# Side-chain requirements for a nanobody against a DUF3168 domain-containing protein

A site where a helix runs through a loop beside a strand poses a mixed chemical problem: a binder must cover nonpolar surface while compensating the polar groups it strips of water. The target here, a DUF3168 domain-containing protein, presents such a site to a nanobody. All structures, and the direction of every change in binding, are computed predictions without experimental confirmation.

Target sequence, possibly a single domain: MTNNSGPIAAARADLADILTRITSIPVLTSIPERLAPPCVVITEGTPLCNADENAHGAVTVRLSITVAVAPTTNALSVARLDSAVDSIVVGMVKEGMFAAVDAYQTIKGADGQAYLAAPITTTIHYTIEKD

Starting nanobody: QVQLQESGGGLVQAGGSLRLSCAASGRDTDFEIWAWFRQTPGKEREFVAAILIPSGWTLYADSVKGRLTISRGNAKNTVSLQMNVLKPDDTAVYYCAAASRSRSGRYRYWGQGTQVTVSS

Here is the predicted structure of the unmutated complex.
């Protein structure tokens, strides 16, 4: 829409909308004060934004997605995270989006427990004006 | 700059087969995701199949698994969709789409579509 949002804000909103359609896990557009898995958190990629080399007036936005489902002490934590990540990757491919899933890592939830988390990066191309 | 063109559509009786092809022309046509979508009048475009290049990993909509096969074409920058055991519900305009890691994480390039009609 033409409400003066810039490409970073538009990309974040668009990714949130896409993820909400493909998973029932709550999608957050920023790190909450109290991180409570199960959750899917959208944060910045690196570099966050740069000019698109192949198109005038176009920018590339890179976003990171962190998926966390179950505490590391849960016997099914790996299987549950695999399943959630698989569903998200499949949904992203249906949208023509690339997903780079990095090695799972541990994050701490607001409840003090360690959770297994999947870092996923993606790239969204946006134009400042319509194609 | 980049154009995708579908071919191979047509009329076929139920239970029959068709092979669709999609070719990219223009500069920088090394796409990493190729997909087929289909659309019937008055409905939203529906995902059919995708293939990732170079790995060859494929993904199919549940409605077409086992009957449709996406594959790399013999020529560079082509993909095909082998359609077997066709049903009247497969009647639609089929669109080829492609995405490049370097230009977007989205299907930015689309063909004009080719009609597939399955009778009886």
């Amino acid at each position: 829409m033409t409400n003066n949002s810039g490409p970073i804000a538009a990309a974040r909103a668009d990714l949130a909308d896409i993820l909400t359609r493909i998973t029932s896990i709550p999608v957050l557009t920023s790190i909450p004060e109290r991180l409570a898995p199960p959750c899917v958190v959208i944060t910045e990629g690196t570099p966050l934004c740069n000019a698109d080399e192949n198109a005038h007036g176009a920018v590339t936005v890179r976003l990171s997605i962190t998926v966390a489902v179950a505490p590391t002490t849960n016997a099914l934590s790996v299987a549950r995270l695999d399943s959630a990540v698989d569903s998200i990757v499949v949904g992203m491919v249906k949208e023509g989006m690339f997903a780079a899933v990095d090695a799972y890592q541990t994050i701490k939830g607001a409840d003090g427990q360690a959770y297994l988390a999947a870092p996923i990066t993606t790239t969204i191309h946006y134009t400042i004006e319509k194609d | 700059q980049v154009q995708l063109q579908e071919s191979g559509g047509g009329l076929v009786q139920a239970g029959g087969s068709l092979r669709l092809s999609c070719a990219a022309s223009g500069r920088d046509t090394d796409f990493e995701i190729w997909a087929w979508f289909r659309q019937t009048p008055g409905k939203e475009r529906e995902f059919v199949a995708a293939i990732l290049i170079p790995s060859g990993w494929t993904l199919y909509a549940d409605s077409v698994k086992g009957r449709l096969t996406i594959s790399r074409g013999n020529a560079k920058n082509t993909v095909s969709l082998q359609m077997n055991v066709l049903k009247p519900d497969d009647t639609a305009v089929y669109y080829c789409a492609a995405a490049s890691r370097s230009r977007s994480g989205r299907y930015r390039y689309w063909g004009q579509g080719t009609q597939v009609t399955v009778s009886s």

Numbering is sequential along each chain and follows no antibody scheme. Initially, binder E32, I33, A99 and R101 gather around target G96 and F98 in the loop, while binder F47, W57 and L59 cover the helix. Each round modifies the template, the best design so far, and is ranked against it.

## 1. I33V and R106N

Binder I33 in CDR1 rests against target G96 and F98; R106 in CDR3 contacts target M97 and shares a backbone hydrogen bond with G96. With valine and asparagine in their places, the variant ranks far worse. No reliable pose emerges, and the two effects cannot be separated.

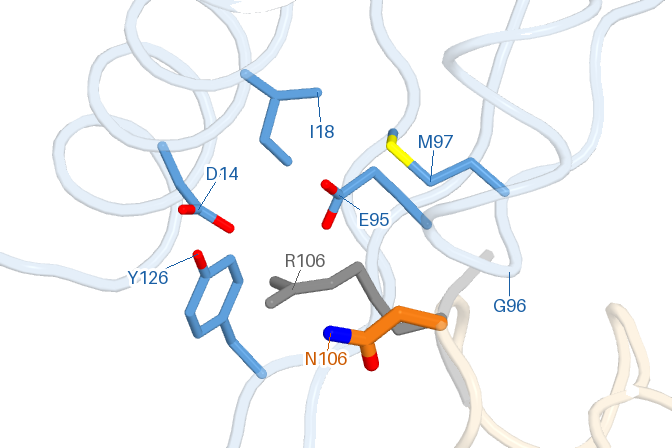
R106N overlaid on the earlier pose near target G96 and M97, with the old side chain gray, the new orange and target residues blue. The close-ups each come from a single predicted structure, whose polar contacts are dashed; the text follows the consensus of the predictions, so the two can differ.

## 2. S104N

Asparagine replaces binder S104, a CDR3 residue that grazes target H125. The ranking is essentially unchanged, and the template stays. N104 only brushes target H125 and T127, apparently gaining little from its amide.

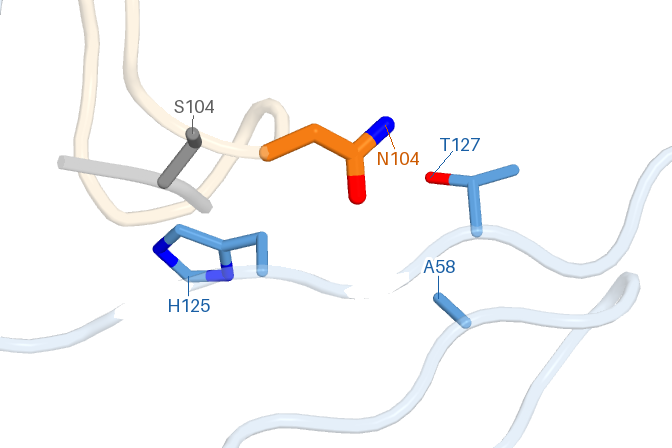
S104N beside target H125 and T127.

## 3. I33L

Binder I33, against target G96 and F98, becomes its isomer leucine. This design ranks better and becomes the template. L33 keeps both contacts and reaches target V93; elsewhere, binder A99 meets target F98, and binder R108 hydrogen-bonds to the target H125 backbone. Moving the branch outward probably improves the fit between helix and loop.

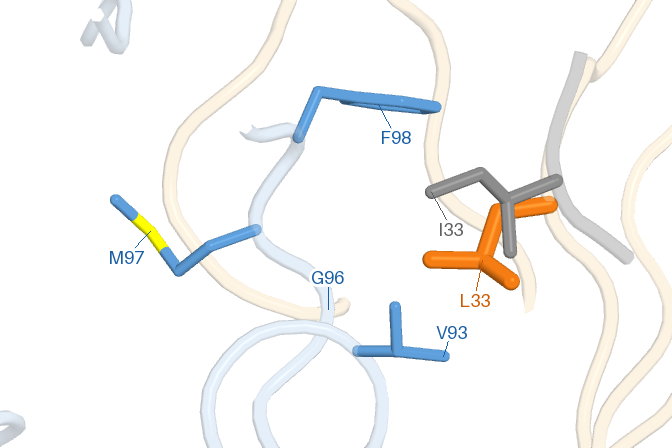
I33L among target V93, G96 and F98.

## 4. L59Y, R101E and R106G

Binder L59 in CDR2 covers target V90, V93 and K94, and binder R101 lies against target F98. Besides its backbone bond, binder R106 now forms a salt bridge with target D17, touches I18 and approaches the like-charged R21. The triple substitution ranks better and is carried forward.

Y59 covers target V90 and V93, E101 retains F98, and G106 preserves the bond to G96. Binder W57 loses target V93, but binder R103 gains contact with target H125, and binder S104 a hydrogen bond to target T123. Glycine may relieve repulsion and let CDR3 settle against the strand, although no substitution is isolated.

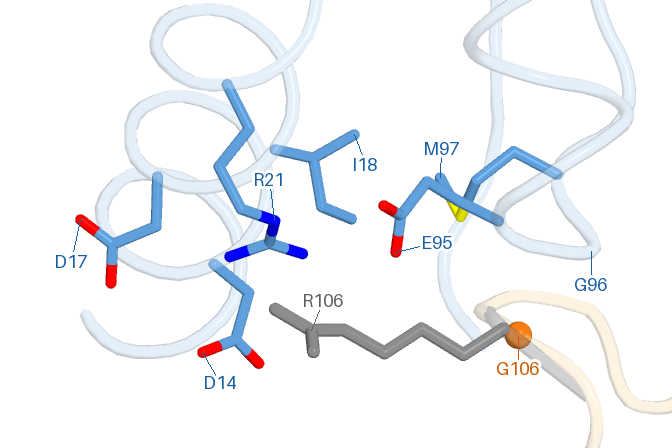
R106G near target D17, I18, R21 and G96.

## 5. L33D and G106D

Aspartate replaces both binder L33, which contacts target V93, G96 and F98, and binder G106, bonded to the G96 backbone. The result ranks far worse, with no dependable placement. Burying charge in a nonpolar patch is a plausible cost, as is losing glycine's flexibility.

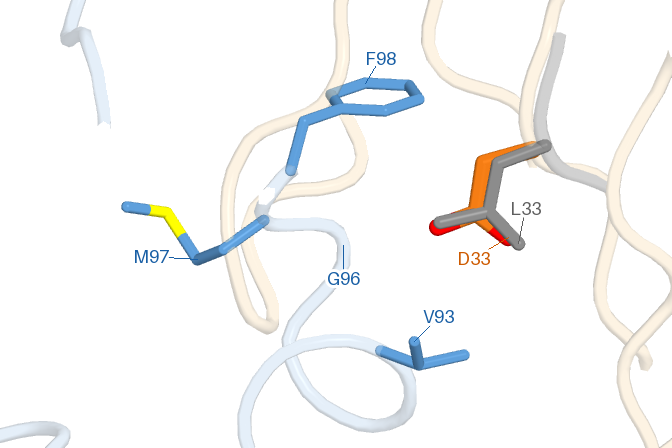
L33D overlaid on the earlier pose near target V93, G96 and F98.

## 6. L52F and Y59T

In CDR2, binder L52 lightly touches target F98, while binder Y59 covers target V90 and V93. Substituting phenylalanine and threonine gives a design that ranks far worse. Its pose is uncertain; threonine may be too short to cover the helix, or phenylalanine may crowd its neighbours.

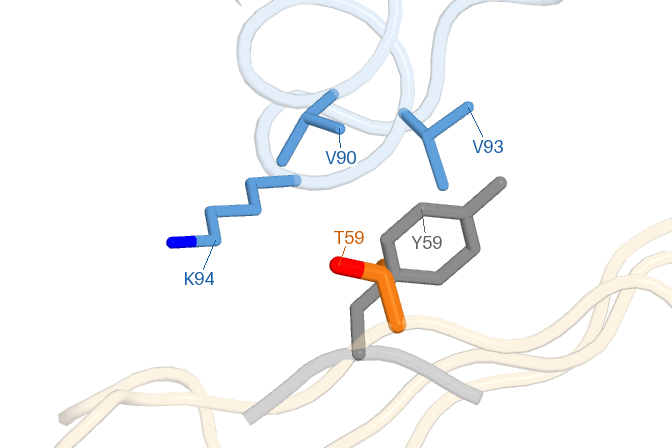
Y59T beside target V90, V93 and K94.

## 7. S104Q

Glutamine replaces binder S104, which now hydrogen-bonds to the side chain and backbone of target T123 and pairs its own backbone with that of H125. The variant ranks worse. Q104 keeps the H125 bond and leans on target F98 and T123, but loses both bonds to T123, suggesting that a short hydroxyl suits this spacing.

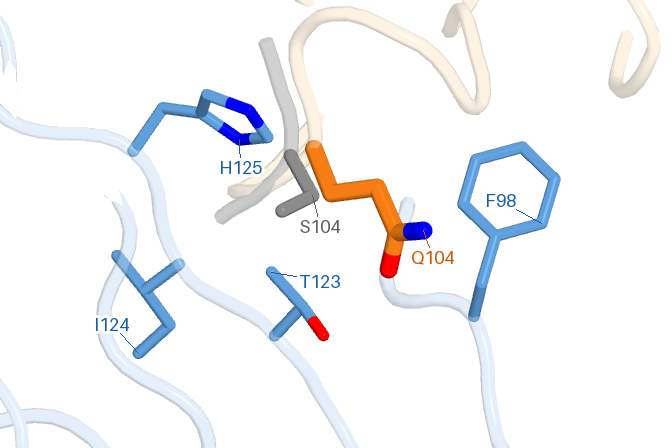
S104Q beside target F98, T123 and H125.

## 8. L33M and S102R

Binder L33, against target V93, G96 and F98, becomes methionine, while binder S102, skimming target H125, becomes arginine. The pair ranks better and enters the template. Both residues keep the same partners, so contacts do not explain the gain; flexible methionine may simply fit more closely.

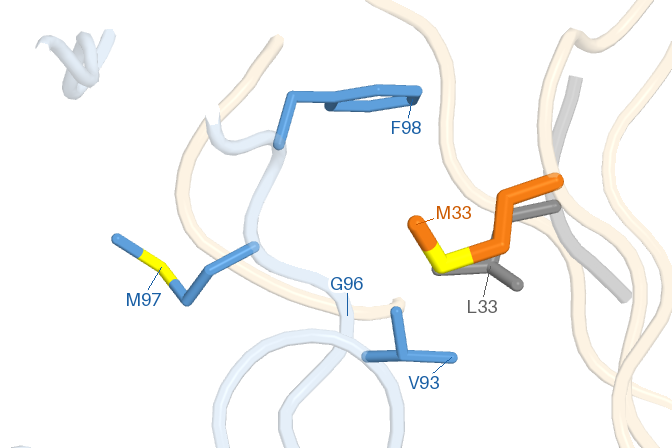
L33M among target V93, G96 and F98.

## 9. M33Q and G106R

Glutamine replaces binder M33 over target V93, G96 and F98, and arginine returns in place of binder G106, the backbone partner of G96. This combination ranks far worse. Q33 retains only F98, R106 lacks the backbone bond, and binder S104 loses its bonds to target T123 and H125. Since earlier templates accommodate R106, polarity at position 33 may contribute to the disruption.

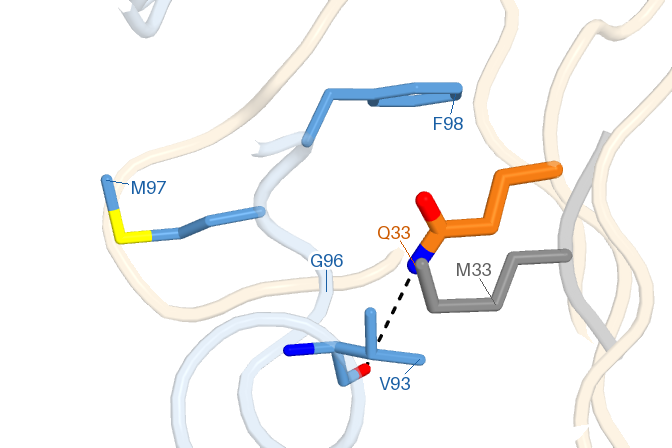
M33Q near target V93, G96 and F98.

## 10. M33Q, Y59L and E101R

The same substitution of binder M33 accompanies two reversions, at Y59, which covers target V90 and V93, and E101, which contacts target F98. Again the design ranks far worse. The reverted residues keep those contacts, but Q33 holds only F98, and binder S104 and R108 lose their bonds to target T123 and H125, respectively. Glutamine is the common suspect, though it is never tested alone.

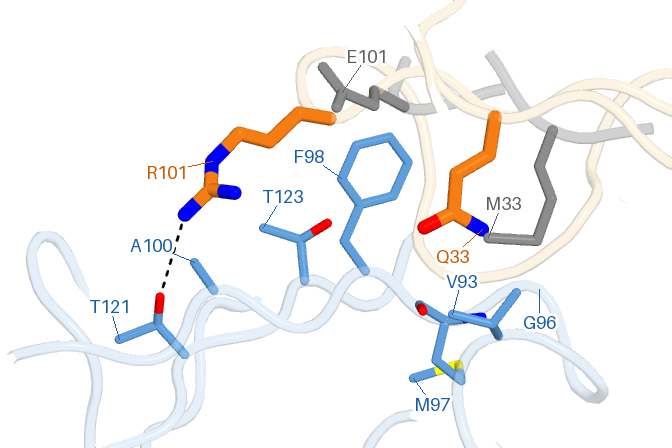
M33Q and E101R near target V93, F98 and T123.

## 11. S100A and E101Y

Binder S100 grazes target F98, and binder E101 rests against it. With alanine and tyrosine there, the design ranks worse. Both contacts persist, and binder S104 adds packing against target T123, so the contacts leave the decline unexplained.

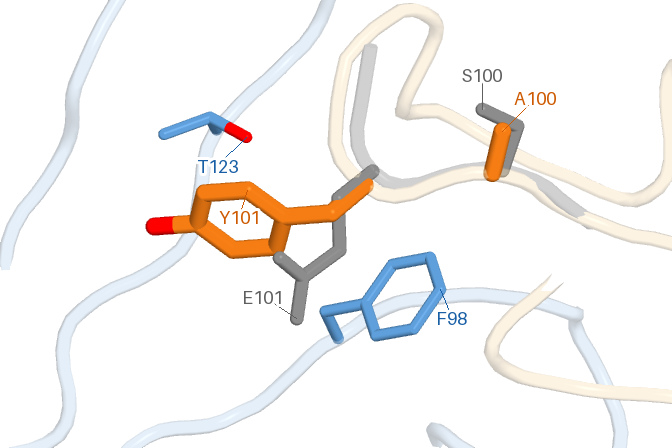
E101Y and S100A beside target F98 and T123.

## 12. R102D

Aspartate reverses the charge of binder R102, in marginal contact with target H125. The variant ranks about level, and the template keeps arginine. D102 only brushes target D52 and H125. This indifference suggests a peripheral position and indirectly points to methionine in round 8.

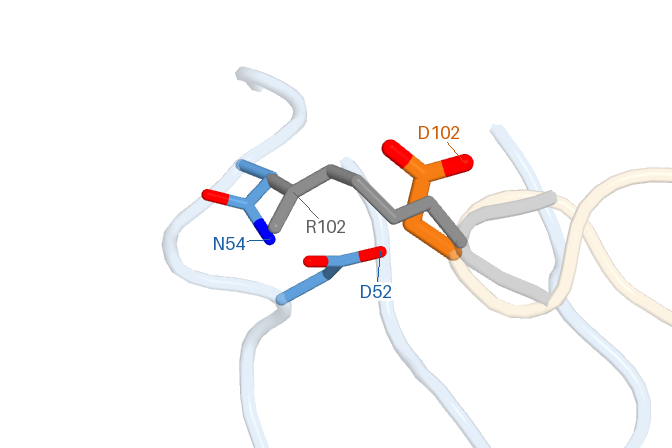
R102D near target D52 and N54.

## 13. G105D and Y107F

Binder G105 lies loosely against target G96, M97, T123 and I124. Binder Y107 hydrogen-bonds to the target V93 backbone and rests on E95 and G96. Introducing aspartate and phenylalanine ranks far worse and leaves the pose unresolved. Either crowding between loop and strand or removal of the tyrosine hydroxyl could be responsible.

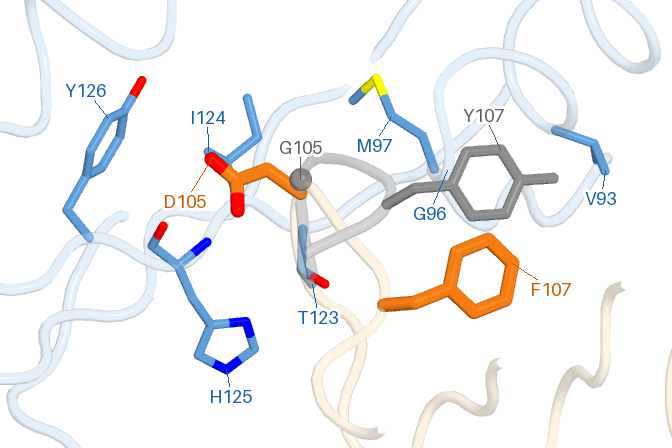
G105D and Y107F near target V93, G96, M97 and I124.

## 14. E32D and A50H

Binder E32, against target F98, shortens to aspartate, while binder A50, just reaching target V93, grows to histidine. The pair ranks far worse, and no trustworthy complex is predicted. Histidine may lack room beside the helix, or aspartate may fall short of the ring.

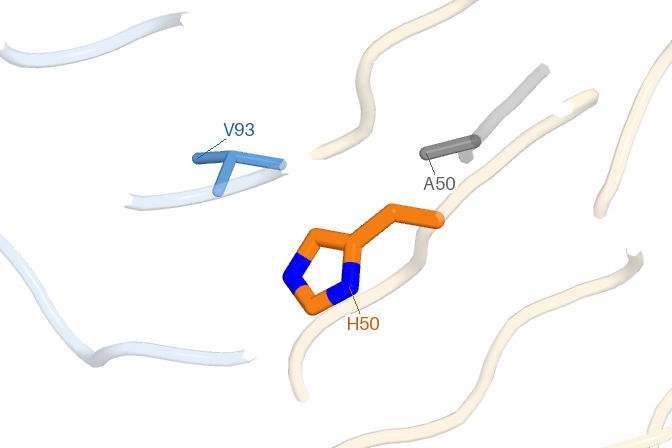
A50H beside target V93.

## 15. E101K, G106N and R108K

Binder E101 contacts target F98, while binder G106 and R108 bond to the backbones of target G96 and H125. The triple substitution ranks far worse. K101 keeps F98 and gains a backbone hydrogen bond to H125, but N106 loses its bond, K108 makes no stable contact, and binder S104 releases target T123. The weakened CDR3 network probably outweighs the gain.

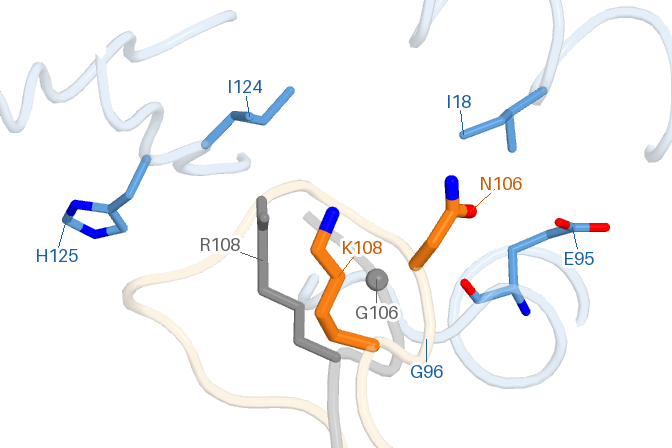
G106N and R108K near target E95, G96 and H125.

## 16. A99M, G106R and Y107H

Binder A99 touches target F98, and binder G106 and Y107 bond to the backbones of target G96 and V93. With methionine, arginine and histidine installed, the variant ranks far worse. It cannot be placed reliably; added bulk may displace CDR3, and histidine may not match tyrosine's reach.

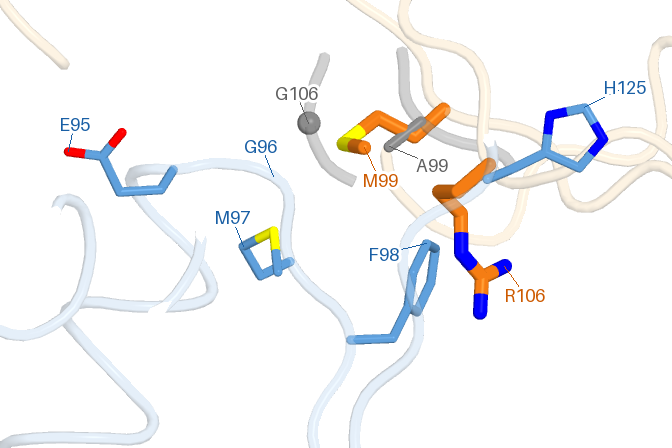
A99M and G106R overlaid on the earlier pose near target G96 and F98.

## 17. E32W and Y107S

Tryptophan replaces binder E32 beside target F98, and serine replaces binder Y107 along target V93, E95 and G96. This design ranks far worse and has no well-defined pose. Serine probably supplies neither the ring's packing nor its distant hydroxyl, though tryptophan's bulk may also matter.

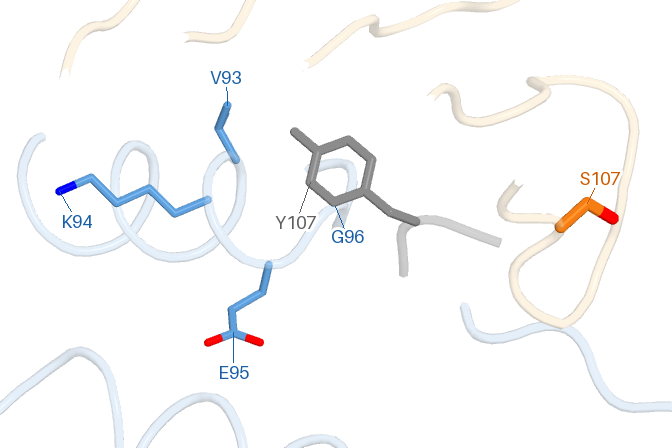
Y107S overlaid on the earlier pose near target V93, E95 and G96.

## The resulting design and what the site favors

The best design is that of round 8, which carries I33M, L59Y, R101E, S102R and R106G. It ranks far better than the start, with a confidently predicted interface.

Final nanobody: QVQLQESGGGLVQAGGSLRLSCAASGRDTDFEMWAWFRQTPGKEREFVAAILIPSGWTYYADSVKGRLTISRGNAKNTVSLQMNVLKPDDTAVYYCAAASERRSGGYRYWGQGTQVTVSS

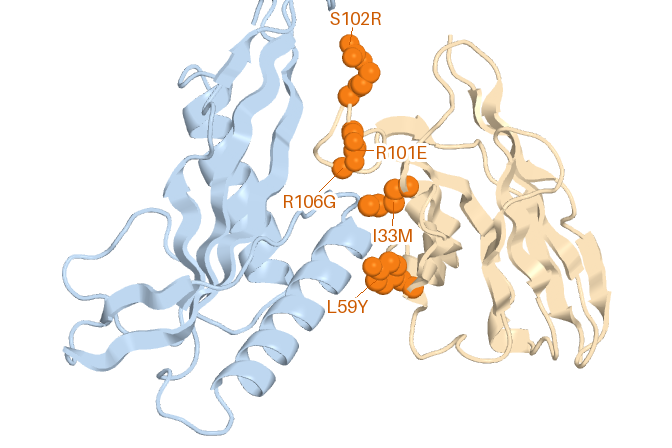
The final complex, with the target pale blue, the binder pale orange and side chains that differ from the start as orange spheres.

The predictions favor a nonpolar centre bordered by hydrogen bonds to the target backbone. Binder position 33 is best served by methionine or leucine, spanning target V93, G96 and F98. Binder Y59 and F47 cover the helix, while E32, A99 and E101 surround target F98. In CDR3, the favored arrangement has serine at 104 and arginine at 108 bonding to the target strand, glycine at 106 pairing with the loop, and tyrosine at 107 reaching the helix backbone. Position 102 accepts either charge.

The predictions disfavor lengthening S104 once it bonds to target T123. With less certainty, because these substitutions come in combination, they also argue against polar residues at binder position 33, larger side chains at 50, 99, 105 and 106, and replacing Y107.